The binder covered a mostly helical patch on a DUF2007 domain-containing protein from Bacteroidota, where aromatic and aliphatic side chains lay among glutamates, bordered by a lysine and a methionine in loops. All structures and binding effects described here were computed, and none was measured in a laboratory.

Target sequence: MEENLREVFSAEKMYKIEIIQGFLNENNIESFVLNQRGSEFPVGETRLFVDEKDEAKAKEIVAAHEM

Starting binder: SAAERARRELERLVLEFFRRLDVEGPEKFARAIVGLFATAIERGELTEEKGERWLALARQVFRSVIREKEAPEEAGFAEETLRRLRRVVERAVQ

Predicted structure:
């Protein structure tokens, strides 16, 4: 797992993640869904990451598209 | 305009699916997923390739909703909706 990855969005429903990924892709920002190891219980939350270089722009895009 | 009519029809179809599947806040999500194409549609810049990418995303989202709602019986409705979306997208490309 790359140490430069930064979380920019999370949601319980995967379709919300997919829509946000769509907006990031249209802005040429690659994003990744990463599983968390060591969770005591499976939670429904899914977390979306981008490379550190894209964090600021990705967060701007996420904020502009309130989910 | 023709572009605005296409955008509204895409929103209507996506909204119909989200309402059928009882998605919370369905209007917001319909606007969001269609908004990915809004600029291209409005500028007449929708290419065949971009249209296929959007339809693939719509299918992925619809499948995720069906999985979330544990409603495999709605797969037929999802495919019908995707066929109608495809027709609107194809008309907008041409």
């Amino acid at each position: 797992m790359e140490e430069n990855l930064r979380e920019v969005f999370s949601a319980e429903k995967m379709y919300k993640i997919e829509i946000i990924q769509g907006f990031l892709n249209e802005n040429n920002i690659e994003s990744f869904v990463l599983n968390q190891r060591g969770s005591e219980f499976p939670v429904g939350e899914t977390r979306l990451f981008v490379d550190e270089k894209d964090e600021a722009k990705a967060k701007e895009i996420v904020a502009a598209h309130e989910m | 305009s023709a572009a605005e009519r296409a955008r509204r029809e895409l929103e209507r179809l996506v909204l119909e699916f989200f309402r059928r599947l009882d998605v919370e806040g369905p209007e917001k999500f319909a606007r969001a997923i269609v908004g990915l194409f809004a600029t291209a549609i409005e500028r007449g810049e929708l290419t065949e390739e971009k249209g296929e990418r959007w339809l693939a995303l719509a299918r992925q989202v619809f499948r995720s909703v069906i999985r979330e709602k544990e409603a495999p019986e709605e797969a037929g409705f999802a495919e019908e909706t995707l066929r109608r979306l495809r027709r609107v997208v194809e008309r907008a490309v041409q």

In the starting design, the first incumbent, the binder's second helix met target Ile19, Phe23 and Met67, while its third ran past target Lys13, Tyr15 and Glu18.

The predicted binding outlook for E68Y was negative. Glu68, on the binder's third helix, had formed a salt bridge with target Lys13. Tyrosine removed the charge and added bulk, but this variant could not be placed reliably on the target, leaving its contacts unknown.

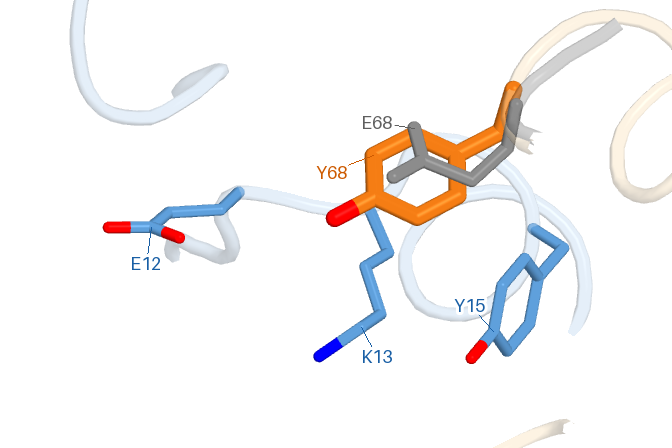
E68Y is shown near target Glu12, Lys13 and Tyr15, with the old side chain gray, the new one orange and target residues blue. The close-ups each come from a single predicted structure, whose polar contacts are dashed; the text goes by what most predictions agree on, which may be fewer bonds.

The S64H variant was predicted to bind the target far worse. Binder Ser64, also on the third helix, had rested against target Tyr15 and hydrogen-bonded to Glu18. No trustworthy arrangement emerged with histidine, whose ring may have been too large for that space.

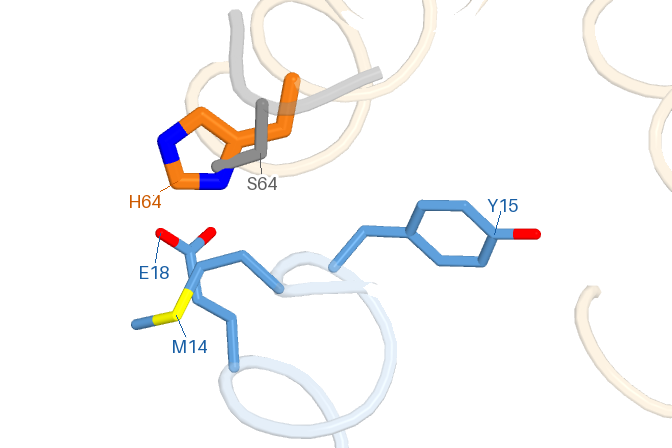
S64H is shown with target Met14, Tyr15 and Glu18.

With K28R engineered into its second helix, the binder was expected to be an essentially unchanged partner. Lysine had hydrogen-bonded to the backbone of target Met67. Arginine reached the backbone of target Glu66 instead and still touched Met67, apparently an even trade.

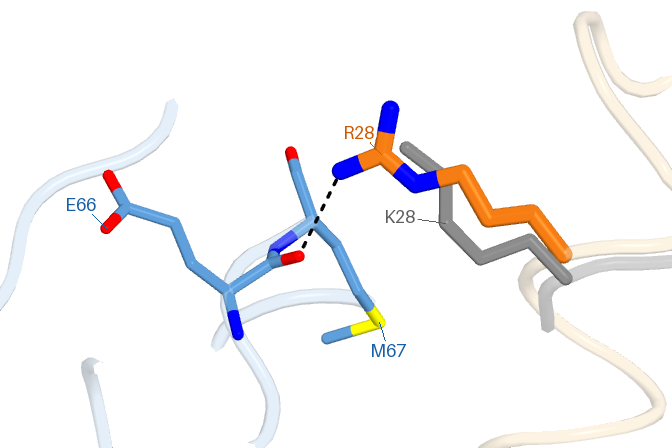
K28R appears beside target Glu66 and Met67.

For S64R, the computed outlook was strongly negative. Arginine might in principle have paired with target Glu18, serine's hydrogen-bond partner, but the model gave no dependable complex. As with histidine, crowding beside target Tyr15 was a plausible cause.

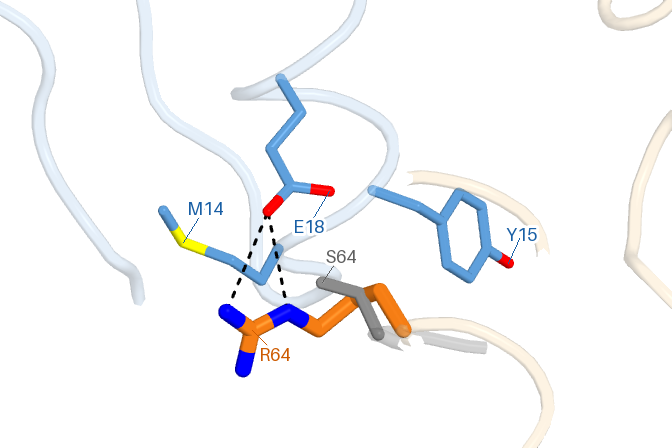
S64R is drawn with target Met14, Tyr15 and Glu18.

The L36S variant bound worse in the prediction. Leu36, on the binder's second helix, had covered target Gly22 and Phe23, whereas serine reached only Phe23. A glycine leaves room for a partner's nonpolar side chain, and small, polar serine probably filled it poorly.

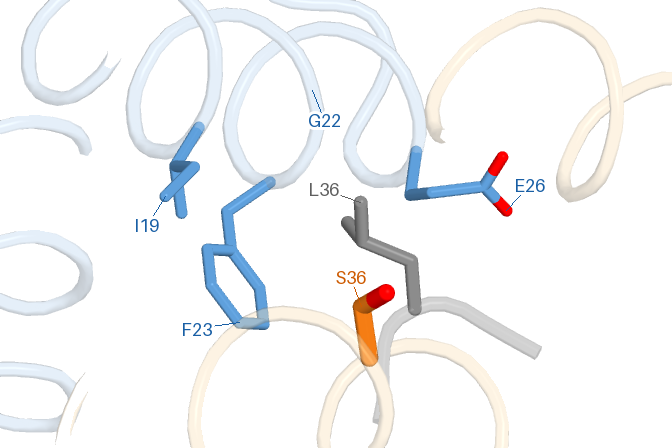
L36S is shown with target Ile19, Gly22, Phe23 and Glu26.

Engineering in F29V made the binder a far tighter predicted partner, and this variant became the incumbent. Phe29, on the second helix, had touched target Tyr15, Lys16, Ile19 and Met67. Valine kept only Tyr15, while binder Ala32 gained contact with target Met67. The ring, for all its reach, may have kept the helix from settling against the target.

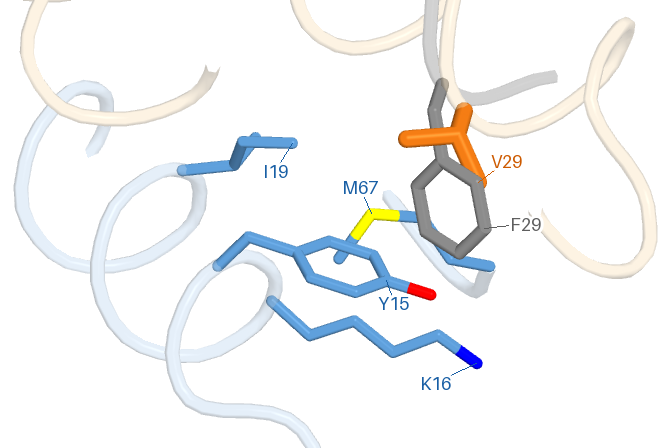
F29V appears among target Tyr15, Lys16, Ile19 and Met67.

The modelled outlook for Q60Y, added to the F29V incumbent, was strongly negative. Gln60, on the binder's third helix, had both touched target Glu18 and hydrogen-bonded to it. Tyrosine stayed in contact without the bond, suggesting that a flexible amide suited the carboxylate better than a bulky ring.

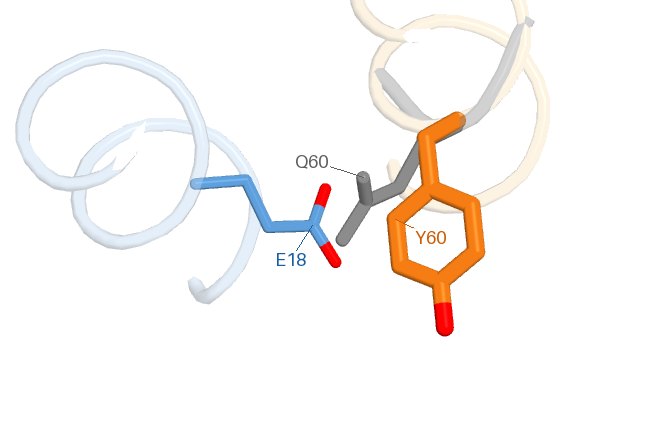
Q60Y is shown beside target Glu18.

The S64R variant, this time carrying F29V, was predicted to bind worse than the incumbent. Arginine lay across target Met14, Tyr15 and Glu18, replacing serine's hydrogen bond to Glu18 with a salt bridge. Binder Glu68 gained a hydrogen bond to the backbone of target Met14 but lost its salt bridge with Lys13. Accommodating the long side chain seemed to cost more than it returned.

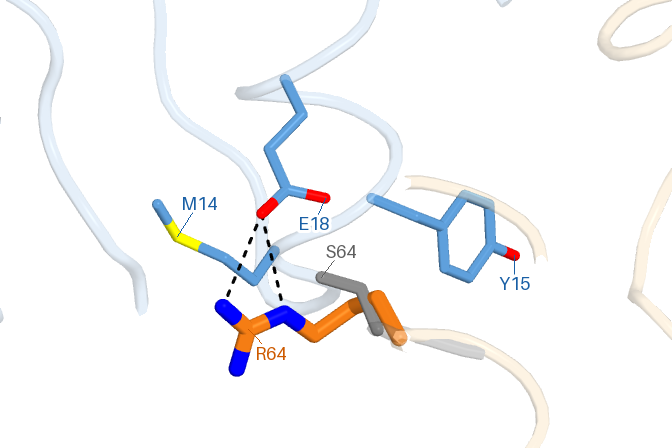
S64R is pictured with target Met14, Tyr15 and Glu18.

With E68I built in, the target was expected to find the binder a far looser partner. Isoleucine touched target Lys13 and Tyr15 but could not pair with the lysine's charge, a likely source of the penalty. Farther away, binder Leu36 lost contact with target Gly22, and binder Val61 with target Ile19.

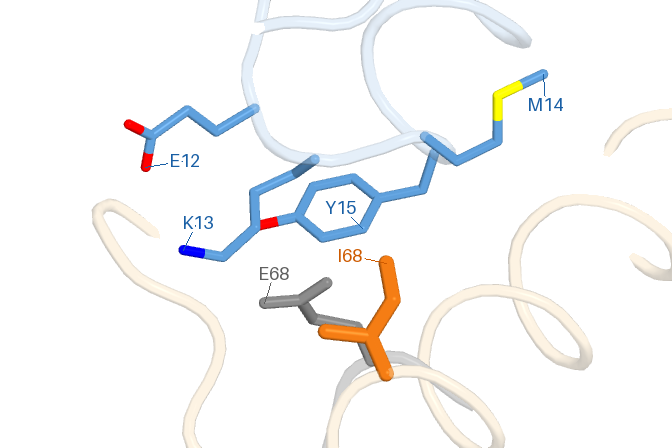
E68I appears with target Glu12, Lys13, Met14 and Tyr15.

L57N had a strongly negative predicted outlook. Leu57, on the binder's third helix, had only grazed target Glu18 and Gly22, and asparagine merely brushed Gly22. Binder Ser64 even gained a hydrogen bond to the backbone of target Tyr15. These contacts did not explain the result, though asparagine's poor helix-forming tendency may have mattered.

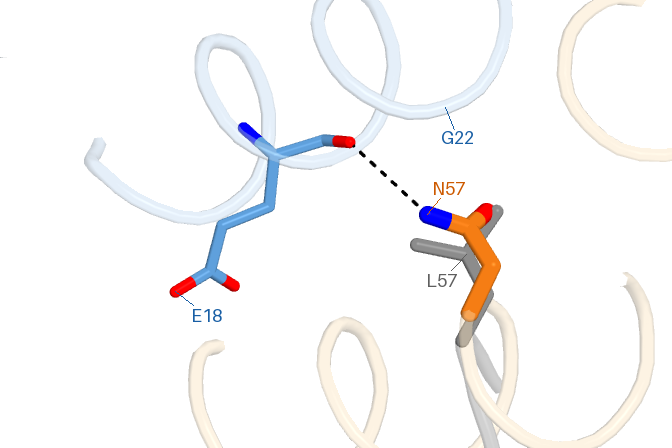
L57N is shown with target Glu18 and Gly22.

The E68D variant was computed to bind about equally well and was not carried forward. Aspartate, though shorter than glutamate, preserved the salt bridge with target Lys13, suggesting that the flexible lysine could accommodate either length.

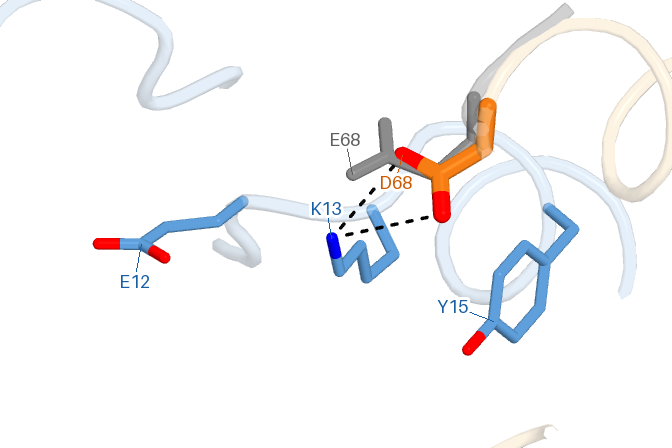
E68D is drawn near target Glu12, Lys13 and Tyr15.

Introducing L36V gave the target a tighter predicted partner, and F29V/L36V became the incumbent. Leucine had by then been touching target Gly22, Phe23 and Glu26. Valine kept Gly22 and Phe23, while binder Thr39 and Ala40 came against target Glu26. The shorter side chain probably preserved the nonpolar cover while letting its neighbours approach.

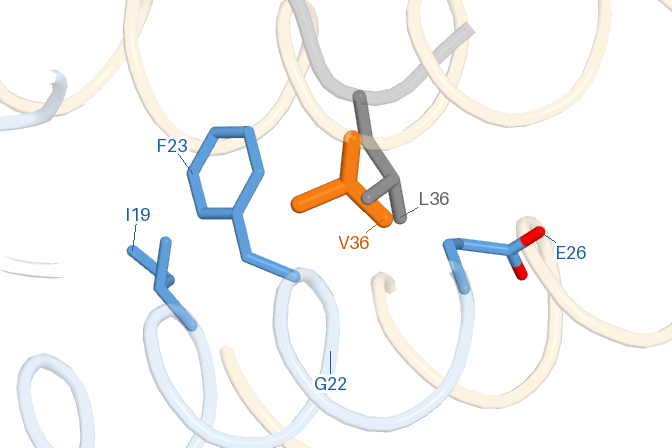
L36V appears with target Ile19, Gly22, Phe23 and Glu26.

The computed outlook for V36G was negative. Where valine had covered target Gly22 and Phe23, glycine only skimmed Phe23 and His65. New contacts formed elsewhere, but binder Val29 left target Tyr15, and binder Thr39 and Ala40 left target Glu26. Together with the serine result, this suggested that position 36 needed some nonpolar bulk.

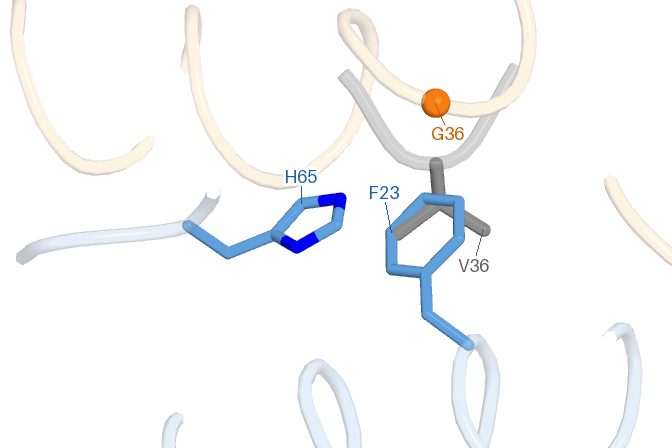
V36G is shown with target Phe23 and His65, with the old binder laid onto the new pose.

The A32I variant was predicted to bind worse. Ala32, on the binder's second helix, had touched target Met67, and isoleucine extended to Phe23 and His65 as well. Despite other gains, binder Lys28, Val29 and Thr39 lost their packing against target Met67, Tyr15 and Glu26, respectively. The larger side chain may have levered the helix out of its seat.

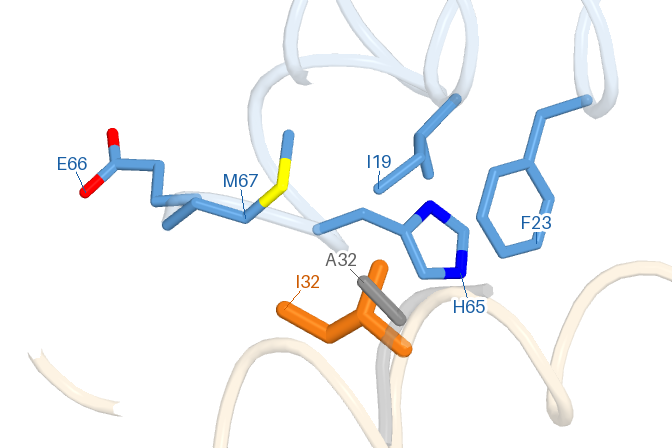
A32I appears among target Ile19, Phe23, His65, Glu66 and Met67.

With K28T engineered in, the binder was modelled as much the same partner, and the incumbent stayed. Threonine lay against target Met67 as lysine had, although binder Val61 lost touch with target Ile19. Neither length nor positive charge seemed essential at this position.

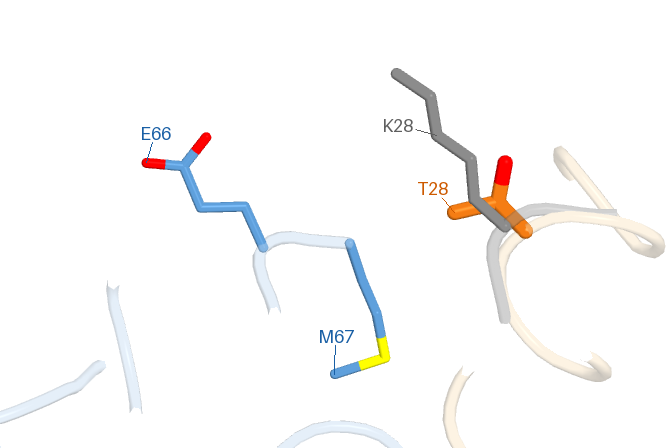
K28T is drawn beside target Glu66 and Met67.

For V65W, the predicted outlook was strongly negative. Val65, on the binder's third helix, had sat against target Tyr15. Tryptophan kept that contact and added target Lys13, while binder Leu57 met target Glu18. However, binder loop residue Val23 parted from target Tyr15, and binder Val61 from target Ile19, so the large indole probably disturbed the surrounding fit.

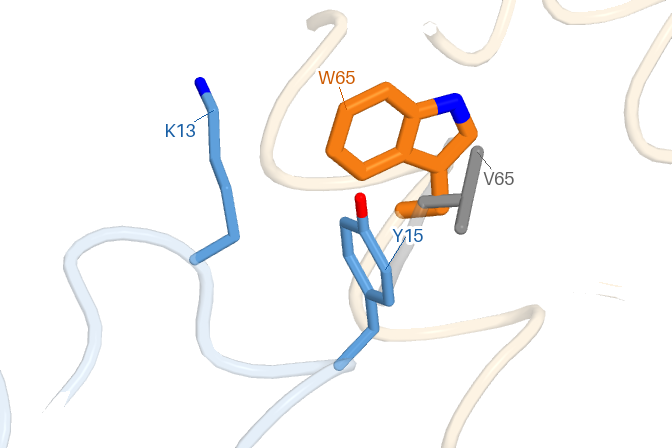
V65W is shown with target Lys13 and Tyr15.

The E68S variant was expected to bind about as well as the incumbent and was not retained. Serine replaced the salt bridge to target Lys13 with a hydrogen bond and also touched target Tyr15. A neutral polar link to the lysine apparently sufficed.

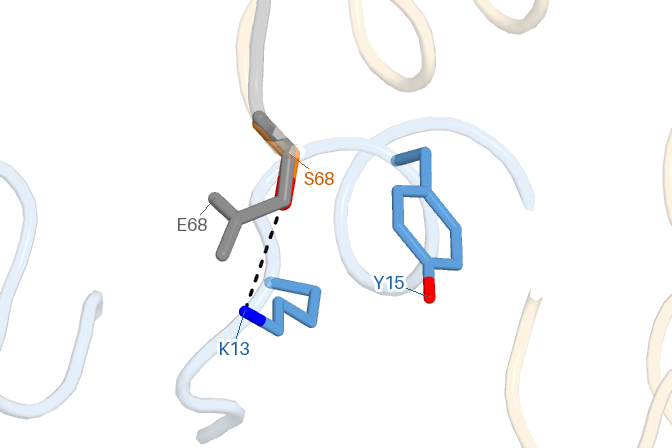
E68S appears beside target Lys13 and Tyr15.

The best design overall was F29V/L36V, which had a confidently modelled interface and was predicted to bind far better than the start.

Final binder: SAAERARRELERLVLEFFRRLDVEGPEKVARAIVGVFATAIERGELTEEKGERWLALARQVFRSVIREKEAPEEAGFAEETLRRLRRVVERAVQ

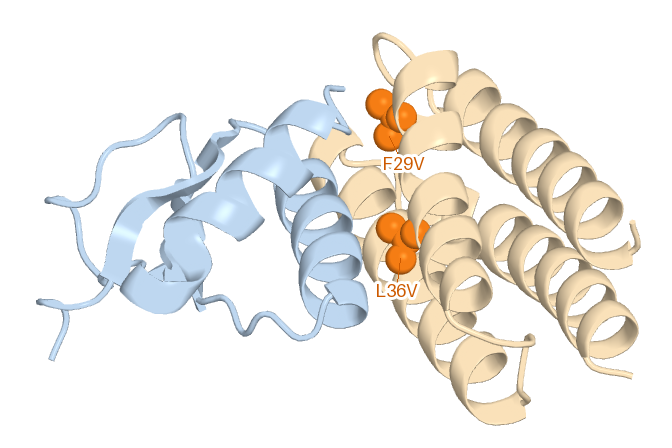
The whole final complex is shown with the target pale blue, the binder pale orange and the side chains from F29V/L36V as orange spheres.

On the binder's second helix, the predictions favored compact nonpolar side chains: Val29 against target Tyr15, Ala32 against target Met67, and Val36 over target Gly22 and Phe23. Binder Ile33 and Val61 covered target Ile19, while binder Arg43 hydrogen-bonded to target Asn27 and binder Arg53 paired with target Glu26, though none of these was varied.

On the third helix, the predictions favored Gln60 and a small Ser64 facing target Glu18, Val65 beside target Tyr15, and keeping Leu57 despite its slight contact. Binder position 68 did best with a polar partner for target Lys13, whether glutamate, aspartate or serine, while position 28 tolerated lysine, arginine or threonine. The models argued against extra bulk at binder positions 29, 32, 60, 64 and 65, against serine or glycine at 36, and against isoleucine or tyrosine at 68.